# Side-chain edits to a minibinder against a Hoeflea DUF2293 protein

A histidine at the end of a helix marked one edge of the binding site on the target, a DUF2293 domain-containing protein from Hoeflea. The starting design was a 67-residue minibinder that laid two helices across this site. All structures and binding outcomes here were computed, and none was measured in an assay.

Target sequence: MTERLFKAKAVEKHMLKHFPNCPPVHRDEIVRRVVKRTWRDATIGRAVGITVTNYIRHRLTDYEMLMKRHGLTREEARAAEAGTVKVILQSWQKPLDQAELRITILPIKIGNDVDGNDDA

Starting binder: DRREEIMRSFEASAKSNAELYLQALARQHGLDLDDPEDAAKVVELYQEFFRKKQEKLLAILEKREKQ

Backbone model:
């Protein structure tokens, strides 16, 4: 098992390749979030996939409002917004890549750690 | 009713985020928002998207109340 620290240019290149329609303001913040931490036992694709999905959920859906204002649990809020996360995520990706995504991510290397957007 | 309060917040947030959702749906379906026919289709997709989002939330709230 290895801890990895990804470089900003590598993360940005991965984002541009796999999420070409991601707005630059969000892409730049996602790059910063990926490079700020080490990643245990993860490929760059897994690290980016987890970070993209978490960014969308926390910043671009009602996830936080449901927890903070209305007291839903983390799991309830995730379930409520899983479809919204999927729509936004797919709009950032090319349509032809849809078959790969249960959550943009393969179960072993990426998707399971994204907190299972399986209910989409 | 607590459900009604949550659903009102959800609706208000949907209005605030309408442009985000309309653009995402247009891109997902290859539709051009500057074309009136496509824009009408995107509005229909948005209405269905929001209805499904509300249905999911209501189901979660119902399960929560049974606990």
């Amino acid at each position: 098992m290895t801890e990895r620290l990804f470089k900003a240019k590598a993360v940005e290149k991965h984002m541009l390749k796999h999420f070409p329609n991601c707005p630059p303001v969000h892409r730049d913040e996602i790059v910063r979030r990926v490079v700020k931490r080490t990643w245990r036992d993860a490929t760059i694709g897994r690290a980016v996939g987890i970070t993209v999905t978490n960014y969308i959920r926390h910043r671009l859906t009602d996830y936080e409002m449901l927890m903070k204002r209305h007291g839903l649990t983390r799991e309830e809020a995730r379930a409520a917004e899983a479809g919204t996360v999927k729509v936004i995520l797919q709009s950032w990706q090319k349509p032809l890549d849809q078959a790969e995504l249960r959550i943009t991510i393969l179960p072993i290397k990426i998707g399971n750690d994204v907190d299972g957007n399986d209910d989409a | 009713d607590r459900r009604e309060e949550i659903m009102r917040s959800f609706e208000a947030s949907a209005k605030s985020n309408a442009e985000l959702y309309l653009q995402a749906l247009a891109r997902q379906h290859g539709l051009d928002l500057d074309d009136p026919e496509d824009a009408a289709k995107v509005v229909e997709l948005y209405q269905e998207f929001f209805r499904k989002k509300q249905e999911k939330l209501l189901a979660i709230l119902e399960k929560r109340e049974k606990q």

All edits were made in the binder. Each design was compared with the reference, the best design up to that point, which changed only where stated.

## Design 1

Ala24 to Ser, Gln28 to His and Phe49 to Ser were combined. Ala24 had grazed target Val87 and Ser91, Gln28 had hydrogen-bonded to target Gln90, and Phe49 had covered target Thr84 and Val87. Here the edits sharply lowered predicted binding. No reliable pose emerged. Losing the aromatic ring was a plausible cause, but was not tested alone.

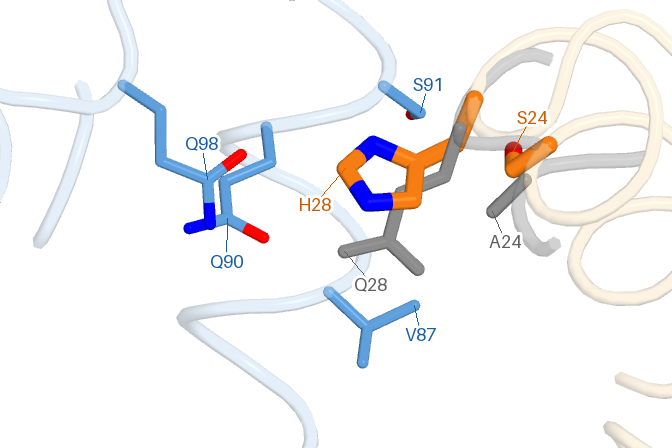
Gln28 to His and Ala24 to Ser near target Val87, Gln90 and Ser91, with old side chains gray, new ones orange and target residues blue. Here and below, any dashes link polar atoms that lie close in one sampled model; the discussion ignores those that don't recur across predictions.

## Design 2

Ile6, which rested against target His70, was changed to Phe. The predicted verdict on binding was much worse. The binder could not be placed confidently, suggesting too little room for a ring.

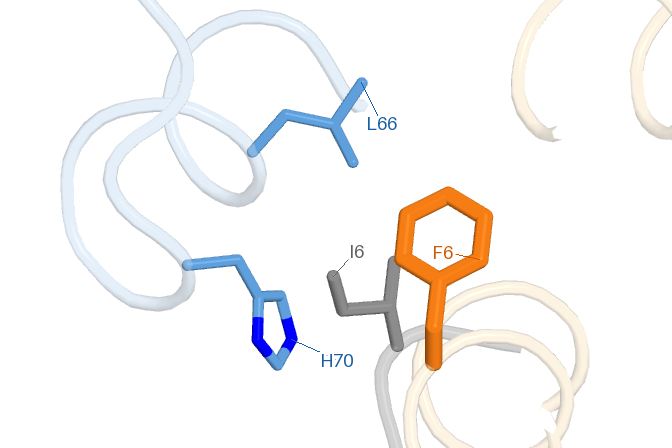
Ile6 to Phe beside target Leu66 and His70.

## Design 3

This design joined Leu20 to Phe, Arg27 to Lys and Lys56 to Gln. Leu20 had brushed target Leu60 and Ile88, Arg27 had contacted target Asn21, and Lys56 had lain against target Ala79 and Ala80. Relative to the reference, the modelled interaction was stronger, and all three edits were carried forward.

In a shifted pose, Phe20 packed against target Ile88, Lys27 met target Ser91, and Gln56 only skimmed the alanines. Binder Gln28 gained contact with target Val87, while binder Lys53 lost its salt bridge to target Asp62. Fuller hydrophobic packing may have helped, though no single edit could be credited.

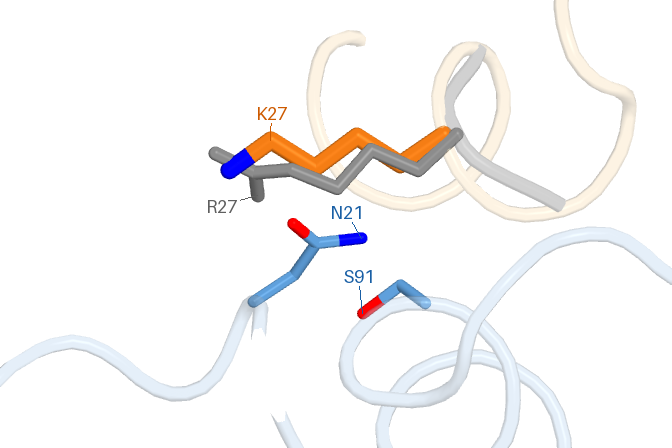
Arg27 to Lys with target Asn21 and Ser91.

## Design 4

Gln28, which touched target Val87 and hydrogen-bonded to target Gln90, became Lys. Here the edit raised predicted binding and entered the reference. Lys28 kept the hydrogen bond and traded Val87 for target Ser91. Its longer, flexible chain may have suited this polar edge.

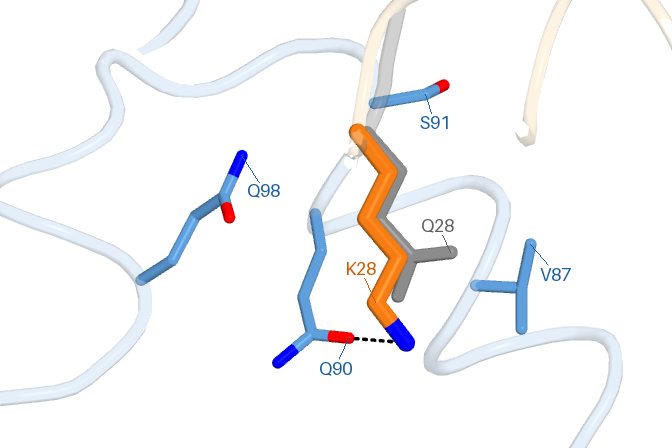
Gln28 to Lys near target Val87, Gln90 and Ser91.

## Design 5

Gln56, in light contact with target Ala79 and Ala80, became Ile. Computed binding worsened. The pose moved, and Ile56 touched the alanines just as lightly, so the added hydrophobicity apparently bought no packing.

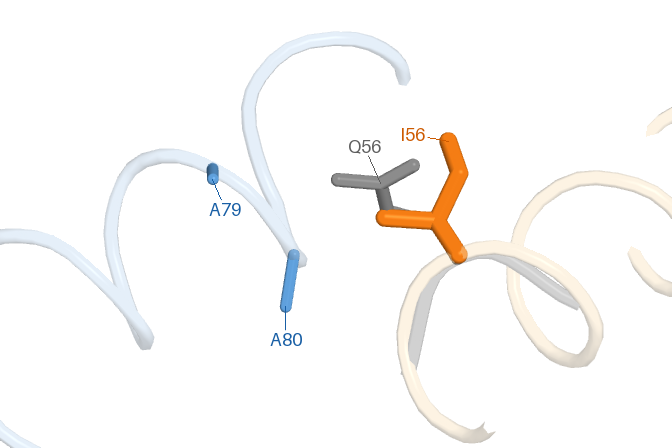
Gln56 to Ile beside target Ala79 and Ala80.

## Design 6

Ser9 to Val replaced a residue that hydrogen-bonded to target Arg69 and His70. Relative to the reference, the predicted interaction was far weaker, with no dependable pose. Valine has no hydroxyl, so the loss of those bonds was the likely reason.

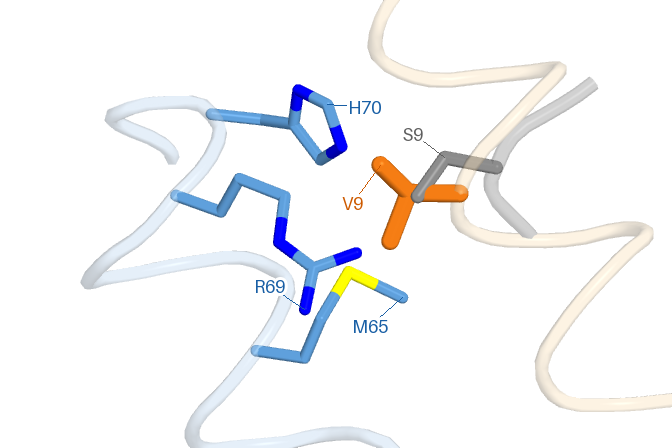
Ser9 to Val near target Met65, Arg69 and His70.

## Design 7

Phe20, then seated against target Leu60 and Ile88, became Tyr. Here the edit greatly lowered modelled binding. The pose shifted and Tyr20 retained only Ile88, suggesting that the hydroxyl fitted this hydrophobic patch poorly.

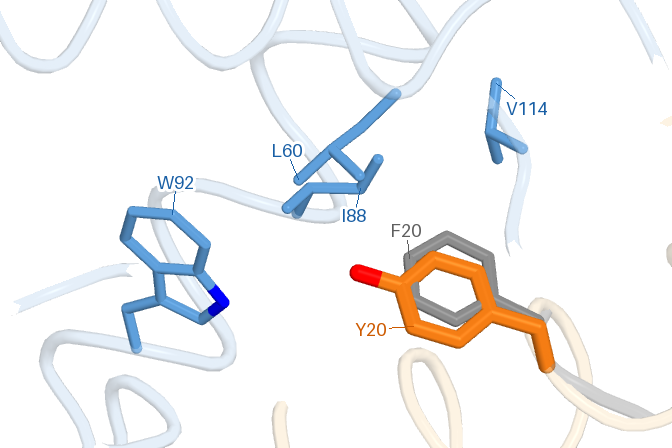
Phe20 to Tyr among target Leu60, Ile88 and Trp92.

## Design 8

Glu55, which had no lasting contact with the target, became Ala. The predicted verdict was essentially unchanged binding. Ala55 also made no contact, consistent with a position outside the interface.

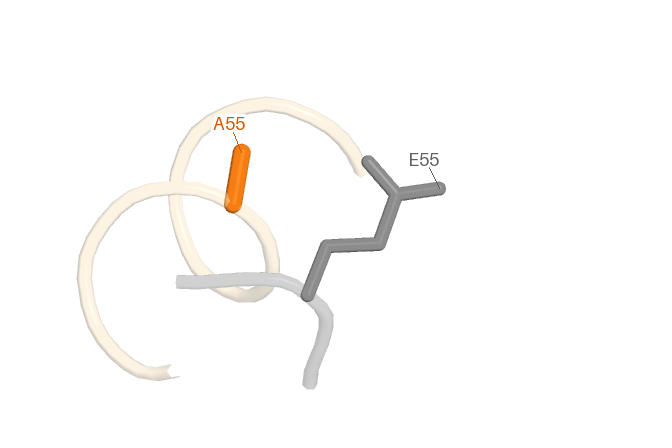
Glu55 to Ala, with no target residue close enough to draw.

## Design 9

Leu25, which lay against target Val87, became Phe. Relative to the reference, the computed interaction was much weaker. Phe25 kept Val87, but the pose changed. Binder Phe49 gained target Gly83, while binder Phe10 lost target Asp62 and Leu66, and binder Leu57 also lost Leu66. The bulkier ring may have levered the binder off the other end of the site.

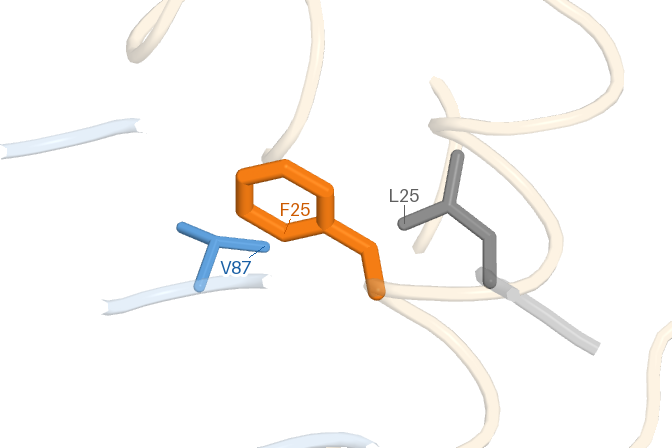
Leu25 to Phe beside target Val87.

## Design 10

Glu44 to Asp shortened a side chain with no persistent target contact. Here the edit kept predicted binding about steady. Asp44 preserved the charge and likewise found no partner.

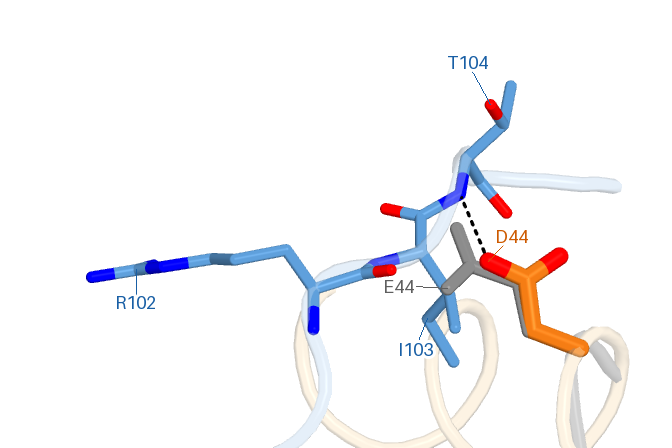
Glu44 to Asp with target Arg102, Ile103 and Thr104.

## Design 11

Gln56 to Ile, Leu57 to Trp and Arg64 to Lys were made together. Gln56 had skimmed target Ala79 and Ala80, and Leu57 had contacted target Leu66. Arg64 had engaged the target through the Gly71 backbone, Leu72 and a salt bridge to Glu76. Predicted binding worsened greatly.

Ile56 packed against Ala80, and Trp57 touched target Asp62 and Leu66 and hydrogen-bonded to target Glu81. However, binder Phe10 lost Asp62 and Leu66, possibly crowded out by the indole, and Lys64 retained only Glu76. Ile56 had already been unfavorable alone, and the other two effects could not be separated.

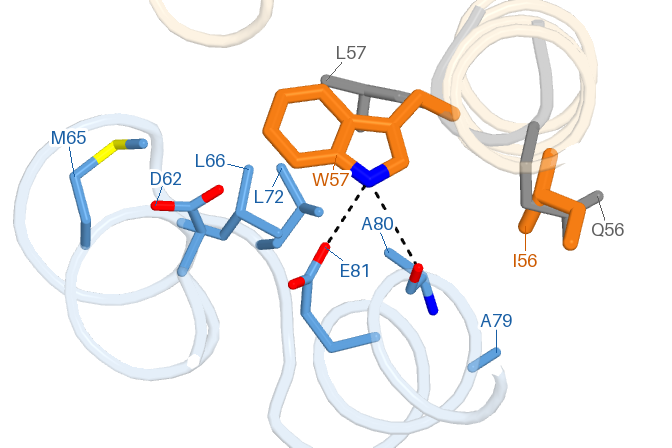
Leu57 to Trp and Gln56 to Ile near target Asp62, Leu66, Ala80 and Glu81.

## Design 12

Phe20, the partner of target Leu60 and Ile88, became Ile. Relative to the reference, the modelled interaction was far weaker. Ile20 made no stable contact, probably for lack of reach. As the pose shifted, binder Ala24 met Ile88 and binder Lys27 met target Asn21.

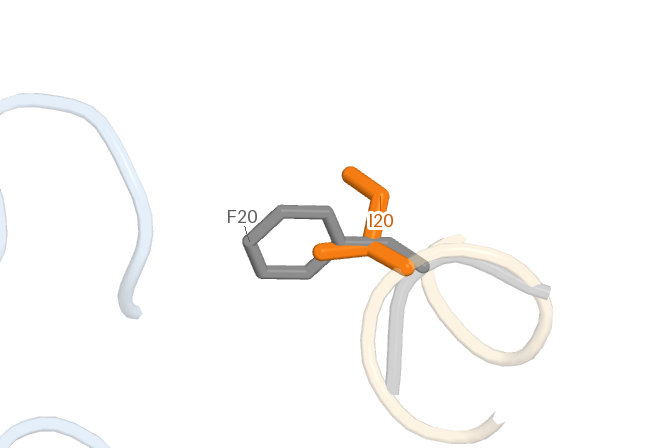
Phe20 to Ile, with no target residue within drawing range.

## Design 13

Phe20 to Tyr, Lys28 to Tyr and Glu44 to Gln were combined. Phe20 had contacted target Leu60 and Ile88, Lys28 had contacted target Gln90 and Ser91, and Glu44 had no partner. Here the edits markedly lowered predicted binding.

In an altered pose, Tyr20 held both contacts and hydrogen-bonded to target Trp92, and binder Lys27 reached target Asn21. Tyr28 touched Gln90 without the hydrogen bond, and Gln44 stayed free. Tyr20 might have sufficed to cause the decline, given design 7, despite its new bond.

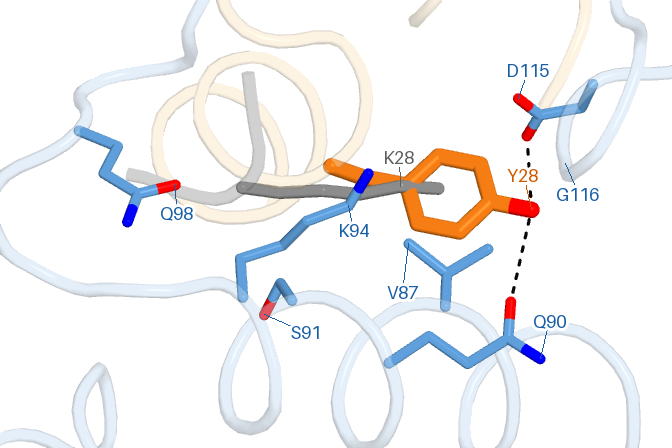
Lys28 to Tyr near target Val87, Gln90 and Ser91.

## Design 14

This design carried Ala14 to Ser, Glu44 to Asp and Phe49 to Tyr. Only Phe49 had made consistent contact, with target Thr84 and Val87. The computed verdict on binding was far worse, and no credible pose was found. Asp44 had been neutral alone, so suspicion fell on the hydroxyls added at positions 49 and 14.

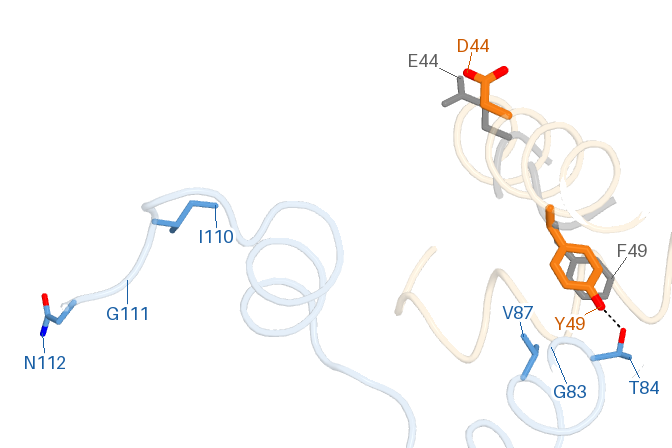
Phe49 to Tyr and Glu44 to Asp, with target residues including Gly83, Thr84 and Val87.

## Design 15

Ile60, which sat against target Glu76, Ala79 and Ala80, became Val. Relative to the reference, the predicted interaction was stronger, and the edit was kept. Val60 preserved all three contacts, and binder Leu61 gained target Leu72. Removing one carbon may have let the helices settle closer.

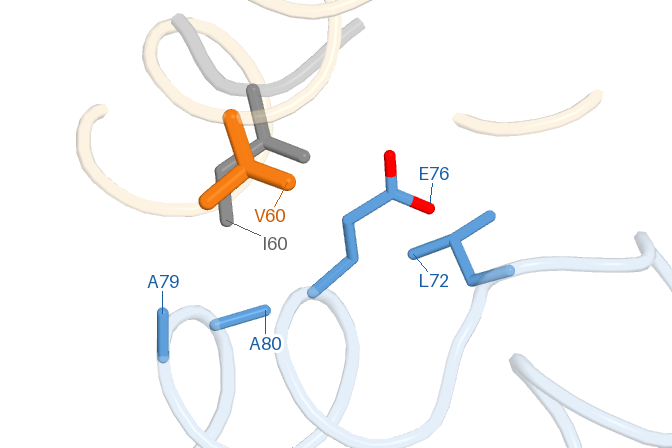
Ile60 to Val among target Leu72, Glu76, Ala79 and Ala80.

## Design 16

Asp34, a loop residue with no regular target contact, became Ser. Here the edit left modelled binding about level. Ser34 also stayed clear of the target. Binder Ser9 lost its hydrogen bond to target Arg69, which suggested that this particular bond was dispensable.

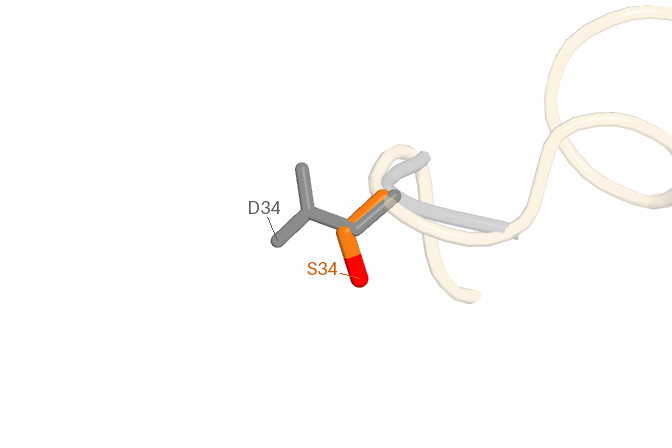
Asp34 to Ser, with no target residue near enough to show.

## Design 17

Arg2, which hydrogen-bonded to the backbone of target His70, became Ser. Predicted binding held roughly steady. Ser2 made no lasting contact, so this bond near the binder's terminus probably contributed little.

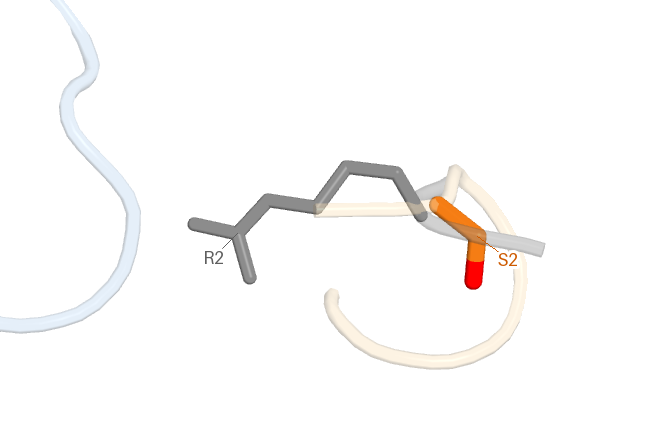
Arg2 to Ser, with no target residue close enough to appear.

## Design 18

Ile6 to Val, Ser9 to Asn and Leu57 to Ile were combined. Ile6 had touched target His70, Ser9 had hydrogen-bonded to target Arg69 and His70, and Leu57 had contacted target Leu66 and Ala80. Relative to the reference, the computed interaction was much weaker, and the pose was uncertain. The edits were chemically modest, hinting at a strict shape requirement, though the culprit was unresolved.

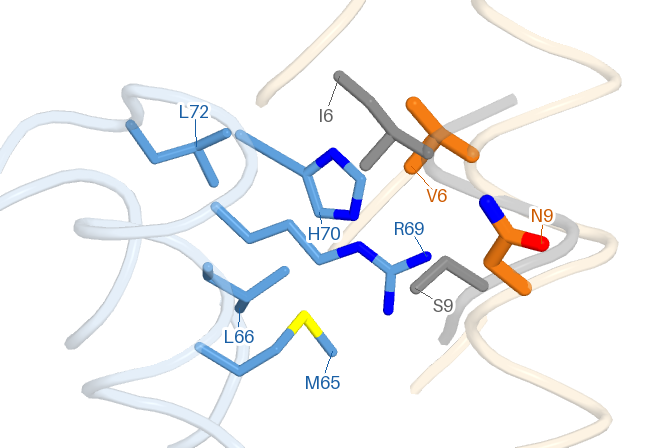
Ser9 to Asn and Ile6 to Val near target Leu66, Arg69 and His70.

## Design 19

Tyr21, which leaned on target Thr84, became Arg. Here the edit steeply lowered predicted binding, leaving no trustworthy pose. A flexible, charged chain probably could not replace the ring's packing surface.

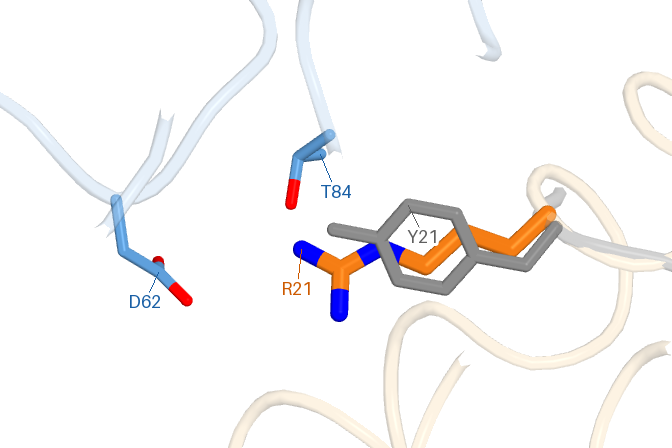
Tyr21 to Arg near target Asp62 and Thr84.

## What the predictions favored

Design 15 was the best overall, with a confidently modelled interface and far better predicted binding than the start. It carried Leu20 to Phe, Arg27 to Lys, Gln28 to Lys, Lys56 to Gln and Ile60 to Val.

Final binder: DRREEIMRSFEASAKSNAEFYLQALAKKHGLDLDDPEDAAKVVELYQEFFRKKQEQLLAVLEKREKQ

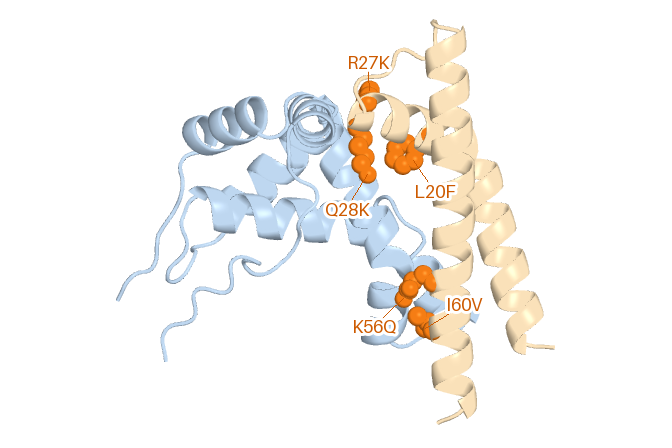
The final complex, with the target pale blue, the binder pale orange and side chains that differ from the start as orange spheres.

Around target His70, the predictions favored Ile6 and a small hydrogen-bonding Ser9. Along target Thr84, Val87 and Ile88, they favored rings at binder positions 20 and 21, specifically Phe at 20, with Leu at 25. Phe49 also packed there but was never edited alone. Lys28 suited the polar edge at target Gln90 and Ser91.

Against target Ala79 and Ala80, the preference was for a compact Val60 and a polar Gln56, which in the final model hydrogen-bonded to the Ala79 backbone. Binder Phe10 and Leu57 covered target Leu66, while binder Lys53 and Arg64 formed salt bridges with target Glu81 and Glu76, respectively, although none was tested singly.

The predictions argued against Phe at positions 6 and 25, Val at 9, Tyr or Ile at 20, Arg at 21 and Ile at 56. Positions 2, 34, 44 and 55 tolerated the single edits tried. Overall, the models favored close shape matching over added bulk or hydrophobicity.